# Mutating an antibody Fv against a DUF2591 domain-containing protein

An acidic surface interspersed with prolines, glycines and aromatic rings poses a mixed chemical problem: a binder must cover the nonpolar patches while compensating the carboxylates and backbone groups that it deprives of water. The target here, a DUF2591 domain-containing protein from Burkholderiales, presents such a site to an antibody Fv. All structures and changes in binding described here come from computation, not from experiment.

Target sequence: MNVADLEGPLLDYWVARAAQLPKPRVDDGFCWIEEPACDGDPAGALEAAFAPSTDWTHGGPFIERALICIGYSDAHAWGAGPTGEAPQFRAYGATPLVAAMRFYVANRFGSEVPDEDQPAAD

Starting Fv: VH: QVQLVQSGAEVKKPGASVKVSCKASGYTFIFHSLHWVRQAPGQGLEWMGYISEGSGGTNYHQNFKDRVTMTRDTSISTAYMELSRLRSDDTAVYYCARQVRLRRNLVGFNPWGQGTTVTVSS VL: DIVMSQSPSSLSASVGDRVTITCKSSQSLYDSKYKINLLAWYQQKPGKSPKLLIYWASDRASGVPDRFSGSGSGTDFTLTISSLQPEDFATYYCQQNSNLYTFGQGTKLEIK

The two are predicted to dock like this:
């Protein structure tokens, strides 16, 4: 699957994979990551919804930490790429977060990722 | 293991400020809000406010709104509560606690820090 | 603020007794979208941090003995200890998570 075609929870899933977050999975229209439990938590696996491509509180830290350059292109789309004197956009999206998260994934895995029916390889 | 470890006991004079720290370990710091609760000697639990998951927005109970500041440093997974213009009735044990969610719904507070005793005396 | 009122403020009981503590909120804690009540119960032993017992009014946290149960919906809630043990000597608090996070005033349980 092309990284340029990733959106929504599937894009969020591959961001979680690129960031090495624990046991990401897509279910019920969300990307879930496993959170550690301790005595006094609910029974079963704790999970948090992870939505960096749509939630600035999740996505902003990735942009800041990875020094992602973002801008609006002449093609009426947001572009994202590495920083530099003349930055080149290497990923695009309808929103700044989508563009930035596609760049984050592509920077780790290249332009393609496995299909969703091949879950996490280490 | 999931835990919250607070800074040590403080003795302050009226009019001073105190800053209590709460270091989190064993879970994803930005996915959970962190709450502050105090308990005066022989009294019940009093909710003070929280710093939110993600962006770290704050919400304070109106009894503390003019005197409390809650901050965090996500690079060291540490939250802080600062209470200014201290009075003798601010003498209490101050707790930090993690808000737990299960599939986005609020569960309750777990774990709690060990508590920080703040004594305000002339 | 949502006001949380506990009853009784204290009680004494013997080992093996059934104990009931009530908590009433000034506003409904029922979330109809998720069909849950945003109400938690905590146990606090002297000199210790509170411990979560019950969430969503009736669900036990992990590691909590099954003699602890919660019930109720809307504004009226009950914590029950079905057979009191010596280690259950503590103060119990209800807490709402619907709007802000206010606690009840506590119920001190003393064992005779």
């Amino acid at each position: 699957m092309n990284v340029a075609d990733l959106e929504g929870p599937l894009l969020d899933y591959w961001v979680a994979r690129a960031a090495q977050l624990p046991k990401p999975r897509v279910d019920d229209g969300f990307c879930w990551i496993e959170e550690p439990a301790c005595d006094g938590d609910p029974a079963g696996a704790l999970e948090a919804a992870f939505a960096p491509s749509t939630d600035w509180t999740h996505g902003g830290p990735f942009i800041e930490r990875a020094l992602i350059c973002i801008g609006y292109s002449d093609a009426h789309a947001w572009g994202a790429g590495p920083t530099g004197e003349a930055p080149q956009f290497r990923a695009y999206g309808a929103t700044p977060l989508v563009a930035a998260m596609r760049f984050y994934v592509a920077n780790r895995f290249g332009s393609e990722v496995p299909d969703e029916d091949q879950p996490a390889a280490d | 293991q999931v835990q919250l470890v607070q800074s040590g006991a403080e003795v302050k004079k009226p009019g001073a400020s105190v800053k209590v720290s709460c270091k989190a370990s064993g879970y994803t710091f930005i996915f959970h809000s962190l709450h502050w609760v105090r308990q005066a000697p022989g009294q019940g639990l009093e909710w003070m406010g929280y710093i939110s998951e993600g962006s770290g927005g704050t919400n304070y109970h109106q009894n503390f709104k003019d005197r409390v500041t809650m901050t965090r440093d996500t690079s060291i997974s540490t939250a802080y509560m600062e209470l200014s213009r201290l009075r003798s009735d601010d003498t209490a044990v101050y707790y930090c606690a993690r808000q737990v969610r299960l599939r986005r719904n609020l569960v309750g507070f777990n774990p709690w820090g060990q508590g920080t005793t703040v004594t305000v005396s002339s | 603020d949502i006001v949380m009122s506990q009853s009784p403020s204290s009680l004494s009981a013997s080992v093996g007794d059934r104990v009931t503590i009530t908590c009433k909120s000034s506003q409904s804690l029922y979330d109809s979208k998720y069909k849950i009540n945003l109400l938690a119960w905590y146990q606090q032993k002297p000199g210790k941090s509170p411990k979560l017992l019950i969430y969503w009014a009736s669900d036990r946290a992990s590691g909590v003995p099954d003699r602890f149960s919660g019930s109720g919906s809307g504004t009226d809630f009950t914590l029950t200890i079905s057979s009191l043990q010596p280690e259950d000597f503590a103060t119990y608090y209800c807490q709402q998570n619907s709007n802000l996070y206010t606690f009840g005033q506590g119920t001190k349980l003393e064992i005779k």

Residues are numbered sequentially along each chain, without an antibody numbering scheme, and binder residues are labelled VH or VL. Each candidate is built on and compared with the reference, the best design so far.

## VL Lys35Asn and VL Ser62Arg

The first candidate removes a positive charge from CDR-L1 and adds one to CDR-L2. The starting Fv cannot be placed reliably on the target, so the contacts of VL Lys35 and Ser62 are unknown.

Predicted binding is stronger, and this candidate becomes the reference. VL Arg62 lies against target Ala37, forms backbone-to-backbone hydrogen bonds with target Gly40 and Asp41, and hydrogen-bonds to the backbone of target Gly44. VL Asn35 makes no consistent contact. The arginine plausibly suits this acidic loop, although the two mutations are not tested separately.

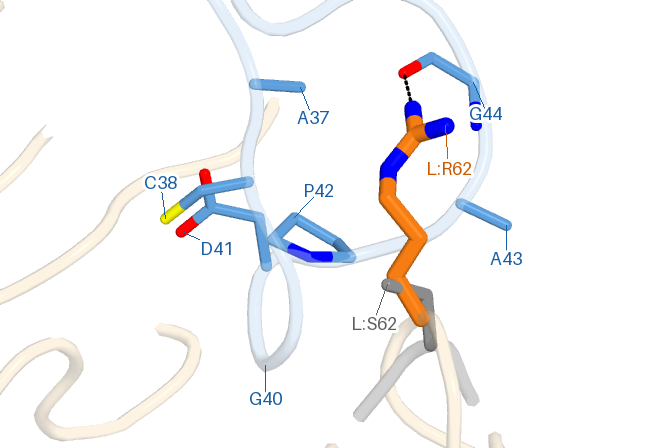
VL Ser62Arg near target Ala37, Gly40, Asp41 and Gly44, with the old side chain in gray, the new one in orange and target residues in blue. Only one of the repeated predictions is pictured each time, with dashes for its possible hydrogen bonds; the text follows the consensus of the predictions, so the two can differ.

## VH Gly26Trp

VH Gly26, in CDR-H1, only grazes target Pro36. Replacing it with tryptophan is predicted to be deleterious, and the reference stands. The Fv no longer has a well-defined placement, so contacts offer no explanation. The loop may need glycine's flexibility or lack room for an indole.

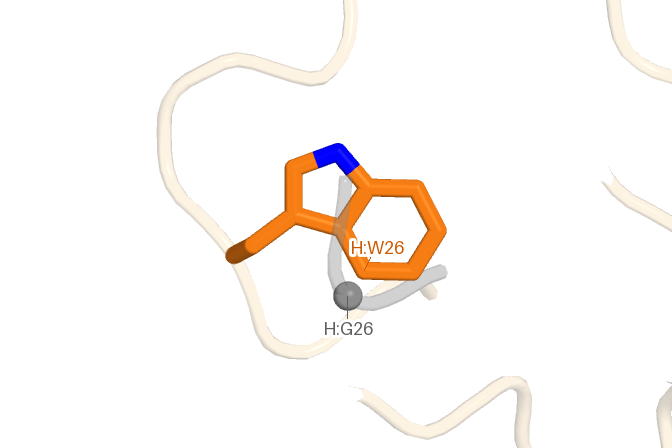
VH Gly26Trp, with no target residue near enough to draw.

## VH His32Tyr

Further along CDR-H1, VH His32 hydrogen-bonds to target Glu35. The tyrosine candidate is far superior by the score and is carried forward. VH Tyr32 keeps the hydrogen bond and also packs against the glutamate, suggesting that the larger ring supplies a close fit that the imidazole lacks.

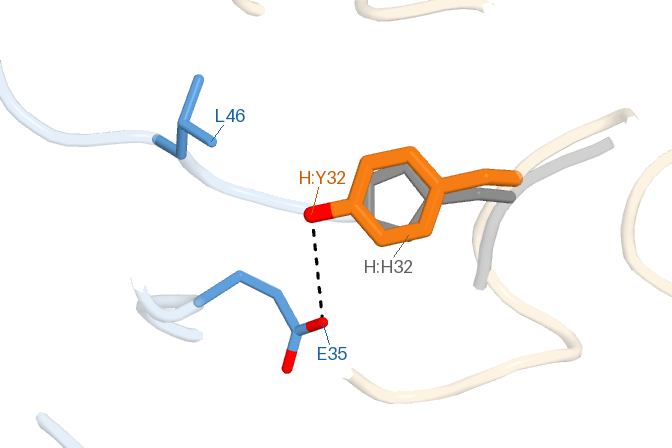
VH His32Tyr beside target Glu35 and Leu46.

## VH Gly54Lys

This mutation adds a long, cationic side chain to CDR-H2, where the backbone of VH Gly54 hydrogen-bonds to target Thr57. Predicted binding strengthens, and the lysine is kept. The hydrogen bond disappears, and VH Lys54 merely brushes target Asp55. These contacts do not explain the gain, though longer-range attraction to the acidic surface may contribute.

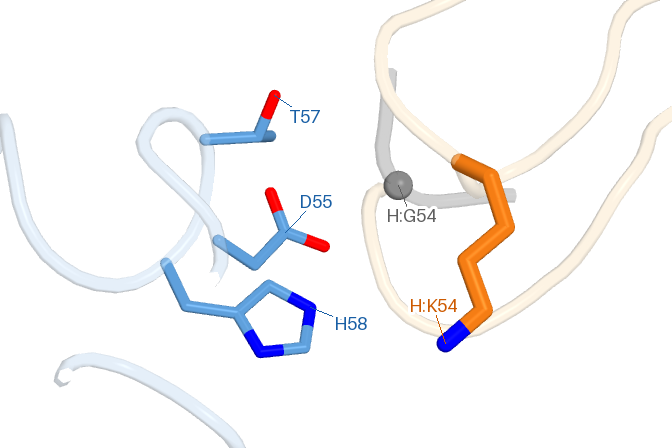
VH Gly54Lys with target Asp55, Thr57 and His58.

## VL Asn99Asp

VL Asn99, in CDR-L3, has no persistent partner on the target. Exchanging its amide for a carboxylate is predicted to be roughly neutral, and the reference is unchanged. The aspartate also finds no partner, so its charge is probably too remote to matter.

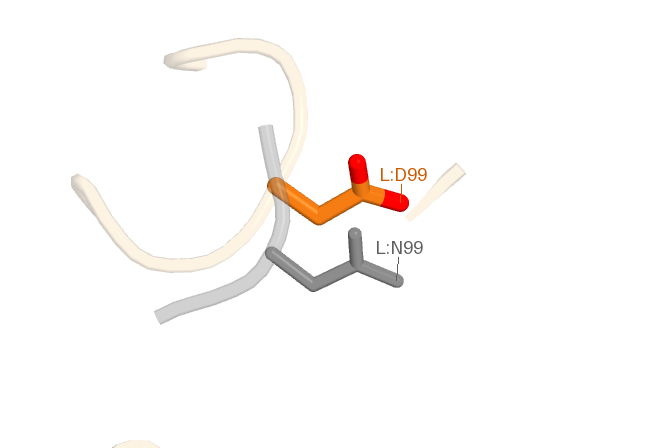
VL Asn99Asp, with no target residue within drawing distance.

## VL Ile36Leu

Here leucine replaces its isomer at a CDR-L1 position that does not regularly touch the target. The candidate is about level with the reference by the score and is not adopted. VL Leu36 likewise stays off the interface, where altered branching presumably has little effect.

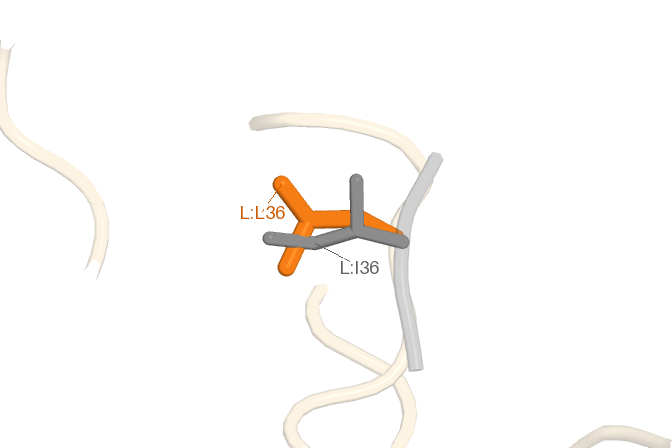
VL Ile36Leu, too far from the target for any of its residues to appear.

## VH Tyr32Arg

VH Tyr32, which both packs against and hydrogen-bonds to target Glu35, becomes arginine. Predicted binding is weaker, so tyrosine stays.

VH Arg32 forms a salt bridge with target Glu35 and a hydrogen bond to the backbone of target Glu47, but the packing is lost. VL Arg62 also trades contact with target Asp39 for Ala37. Taken with the histidine result, this suggests that packing against the glutamate matters more here than pairing with its charge.

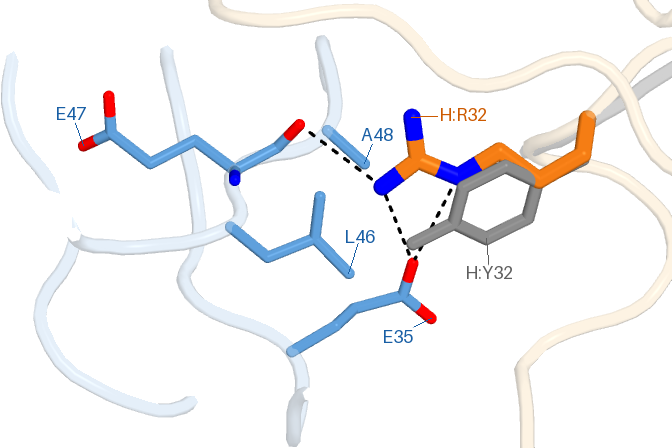
VH Tyr32Arg among target Glu35, Leu46, Glu47 and Ala48.

## VL Ser98Tyr

A bulky phenol replaces the small side chain of VL Ser98, a CDR-L3 residue without stable target contacts. Predicted binding is essentially unchanged, and serine is retained. Even tyrosine fails to engage the target, consistent with this part of the loop lying outside the interface.

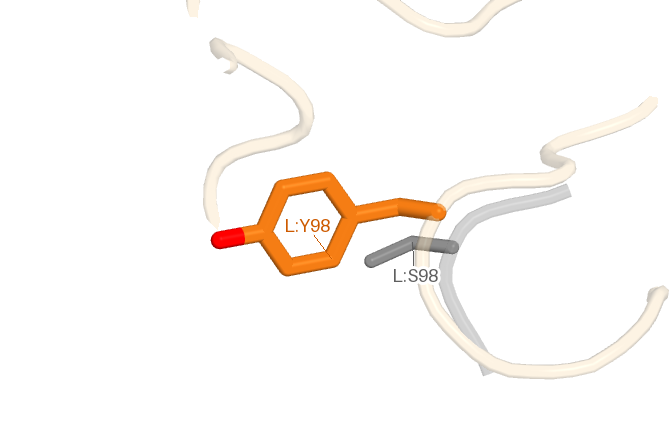
VL Ser98Tyr, with no target residue close enough to show.

## VH Arg104Asn and VL Arg62Tyr

Two arginines are replaced together. VH Arg104, in CDR-H3, forms a salt bridge with target Asp28 and rests on target Phe30 and Trp32. VL Arg62 now packs against target Cys38 and Asp39 and hydrogen-bonds to the target backbone at Gly40, Asp41 and Gly44.

The candidate is far inferior by the score and is discarded. VH Asn104 retains only target Trp32, while VL Tyr62 loses target Cys38 and Gly44. Losing both reach and positive charge near acidic residues is a likely cause, but each mutation's share is unknown.

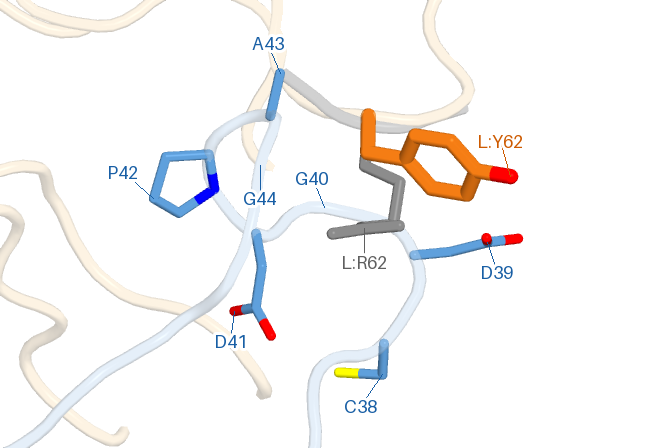
VL Arg62Tyr against the target loop from Cys38 to Gly44.

## VH Phe31Leu, VH Lys54Gly, VL Tyr34Phe and VL Arg62Ser

VH Phe31, in CDR-H1, nestles among target Ile33, Glu35, Ala48, Phe50 and His58, whereas VL Tyr34, in CDR-L1, has no lasting contact. VH Lys54, beside target Asp55, and VL Arg62, on the target's Cys38–Gly44 loop, revert to their starting identities.

Predicted binding is much weaker, and none of the mutations is kept. VH Leu31 loses target Glu35, VH Gly54 grazes target Thr57 and Pro61, and VL Phe34 remains unengaged. VL Ser62 hydrogen-bonds to target Gly40 and Asp41 but lacks the arginine's packing. Elsewhere, VH Ile30 shifts from target Thr57 and His58 to Phe62, and VH Val100 from target Pro42 to Leu46. Poorer packing and reduced positive charge may both contribute.

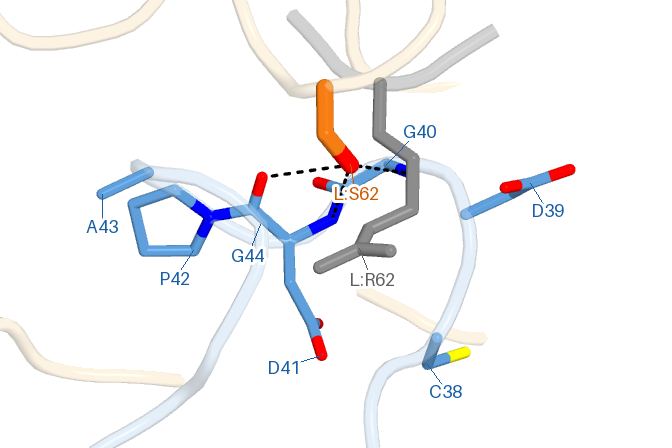
VL Arg62Ser alongside target residues Cys38 through Gly44.

## VH Tyr27Arg

VH Tyr27, in CDR-H1, makes only glancing contact with target Glu35. Arginine here is predicted to be strongly deleterious, leaving the reference in place. No reliable binding geometry remains. Since the tyrosine hardly meets the target, its role may be to support the shape of CDR-H1.

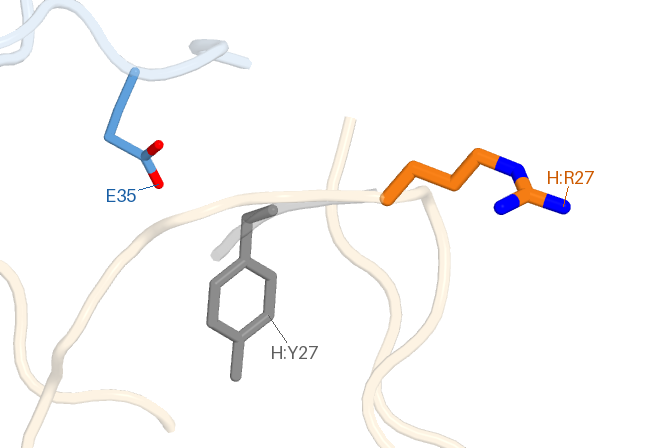
VH Tyr27Arg, overlaid on the earlier design's pose, near target Glu35.

## VH Arg98Lys, VH Asn105Arg, VL Tyr55His and VL Asn99Asp

In CDR-H3, VH Arg98 forms a salt bridge with target Asp41, while VH Asn105 has no regular partner. The framework residue VL Tyr55 packs against target Pro42 and hydrogen-bonds to the backbone of target Ala43. VL Asn99 lies off the interface.

This candidate is superior by the score, and all four mutations enter the reference. VL His55 keeps only the proline contact, and the other three new residues make no sustained contact. However, VH Arg103 gains packing against target Asp27 and a salt bridge with target Glu47, and VL Arg62 packs against target Asp41 instead of Asp39. VH Tyr32 loses its hydrogen bond, and VH Arg104 leaves target Trp32. The benefit may be indirect, through a repositioned CDR-H3, and cannot be assigned to one mutation.

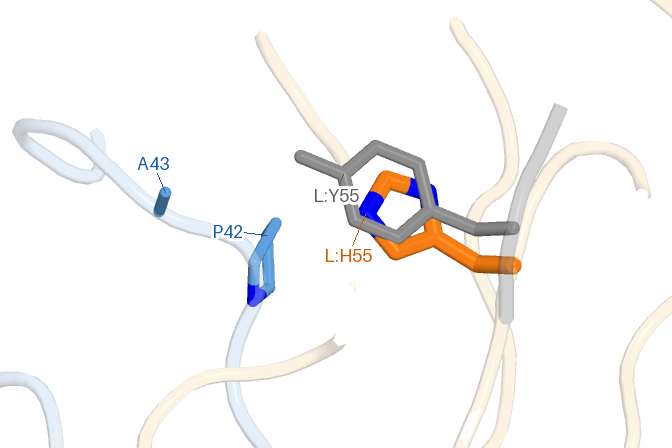
VL Tyr55His next to target Pro42 and Ala43.

## VH Phe31Leu, VH Val100Ile, VH Arg103Lys and VL Arg62Ser

VH Phe31 occupies the patch around target Phe50, and VL Arg62 holds target Gly40 and Asp41. In CDR-H3, VH Val100 touches target Pro42. VH Arg103 packs against target Asp27, Trp32 and Glu47 and forms salt bridges with both acids, despite the like charge of nearby target Arg25.

Together, the mutations are predicted to be highly deleterious and are dropped. VH Ile100 adds contacts with target Asp41 and Leu46, and VH Tyr32 reaches target Ala48. Against this, VH Lys103 loses target Glu47, VH Leu31 again loses target Glu35, and VL Ser62 offers hydrogen bonds without packing. VH Phe31Leu and VL Arg62Ser recur in two large losses, which casts suspicion on them without isolating either.

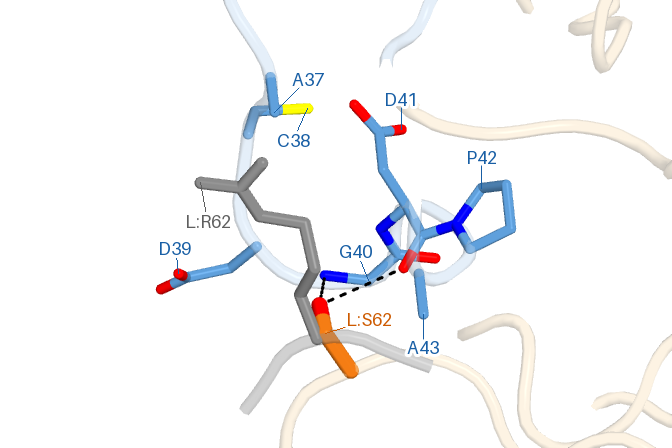
VL Arg62Ser with the target segment from Ala37 to Ala43.

## VH Arg103Met

Methionine offers a long but uncharged side chain in place of VH Arg103, which bridges target Asp27 and Glu47 beside Trp32. Predicted binding weakens, and arginine is retained. VH Met103 makes no persistent contact, although VH Arg104 regains target Trp32. Hydrophobic length apparently cannot substitute for the salt bridges.

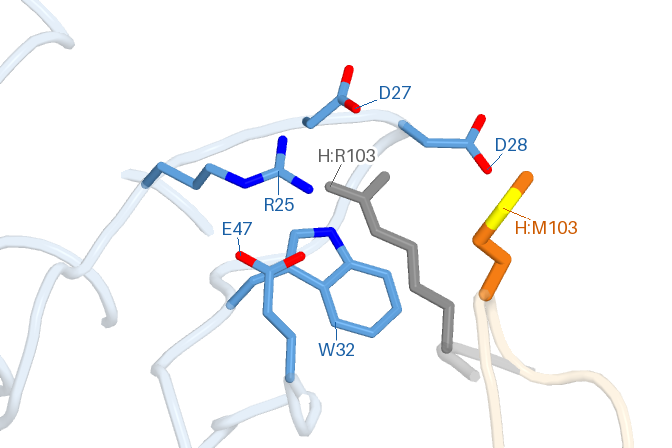
VH Arg103Met near target Arg25, Asp27, Trp32 and Glu47.

## VH Arg103Asn

The same arginine, paired with target Asp27 and Glu47, is exchanged for a short, polar amide. The candidate is inferior by the score and is set aside. VH Asn103 also disengages, and VH Arg104 again picks up target Trp32. Both neutral replacements thus point to a need for positive charge on a long side chain.

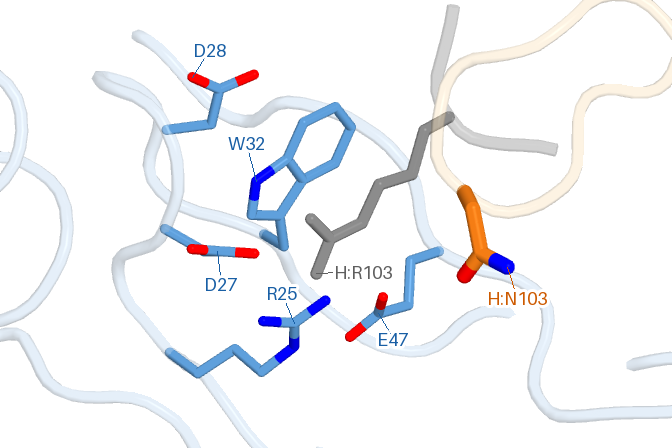
VH Arg103Asn with target Arg25, Asp27, Trp32 and Glu47.

## VH Gly26Leu, VH Thr28Glu, VH Leu102Val and VH Arg104Val

In CDR-H1, VH Gly26 skims target Pro36, and VH Thr28 hydrogen-bonds to target Glu35 through both backbone and side chain. In CDR-H3, VH Leu102 rests on target Pro42 and VH Arg104 on target Phe30.

Predicted binding is far weaker, so the reference holds. VH Leu26 and Glu28 make no stable contacts, VH Val102 keeps the proline, and VH Val104 only brushes target Trp32. VH Ile30 loses target Thr57 and His58, and VH Phe31 loses target Glu35. New contacts from VH Gln1, Lys54 and Lys98 to target Cys38, Thr57 and Glu35, respectively, do not compensate. Repulsion between VH Glu28 and target Glu35 is one plausible cause among several.

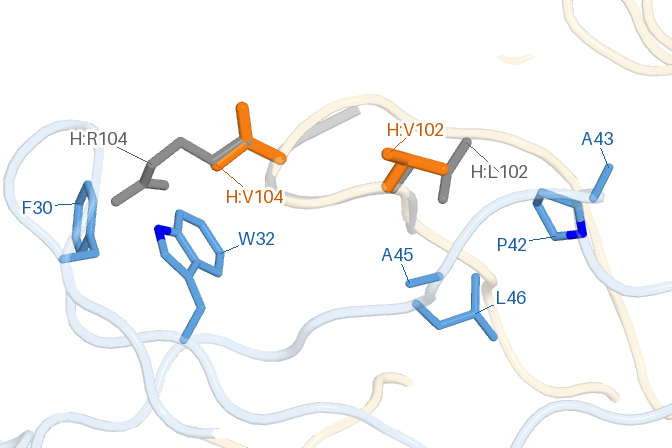
VH Leu102Val and VH Arg104Val near target Phe30, Trp32, Pro42 and Leu46.

## The resulting design

The best design combines VH His32Tyr, Gly54Lys, Arg98Lys and Asn105Arg with VL Lys35Asn, Tyr55His, Ser62Arg and Asn99Asp. It is far superior to the starting Fv by the score, and its interface is modelled with confidence.

Final Fv: VH: QVQLVQSGAEVKKPGASVKVSCKASGYTFIFYSLHWVRQAPGQGLEWMGYISEKSGGTNYHQNFKDRVTMTRDTSISTAYMELSRLRSDDTAVYYCAKQVRLRRRLVGFNPWGQGTTVTVSS VL: DIVMSQSPSSLSASVGDRVTITCKSSQSLYDSKYNINLLAWYQQKPGKSPKLLIHWASDRARGVPDRFSGSGSGTDFTLTISSLQPEDFATYYCQQNSDLYTFGQGTKLEIK

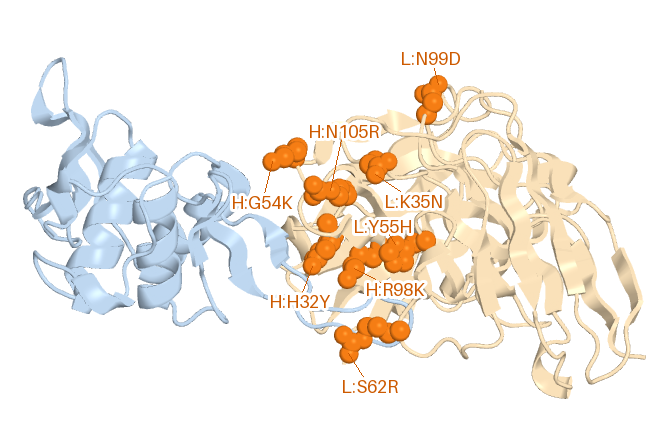
The whole final complex, with the target in pale blue, the Fv in pale orange and side chains that differ from the start as orange spheres.

## What the target favors in a binder

Around target Glu35, the predictions favor close packing and neutral hydrogen-bond donors. The clearest preference is for VH Tyr32 over histidine or arginine. VH Thr28 supplies hydrogen bonds, VH Phe31 fills the adjoining, largely nonpolar patch, and VH Ile30 covers target Thr57 and His58, although none of these is tested alone.

Positive charge is favored at particular positions: VH Arg103 between target Asp27 and Glu47, VH Lys54 near target Asp55 and, on evidence from combined mutations only, VH Arg104 against target Phe30 and VL Arg62 along target Gly40 and Asp41. On that same target loop, VH Asn110 adds hydrogen bonds, while the aliphatic VH Val100, Leu102 and Val107 join VL His55 around target Pro42.

The predictions argue against tryptophan at VH 26, arginine at VH 27 or 32, neutral residues at VH 103 and, less certainly, an acid at VH 28. The single mutations at VL 36, 98 and 99, away from the interface, make little difference to predicted binding.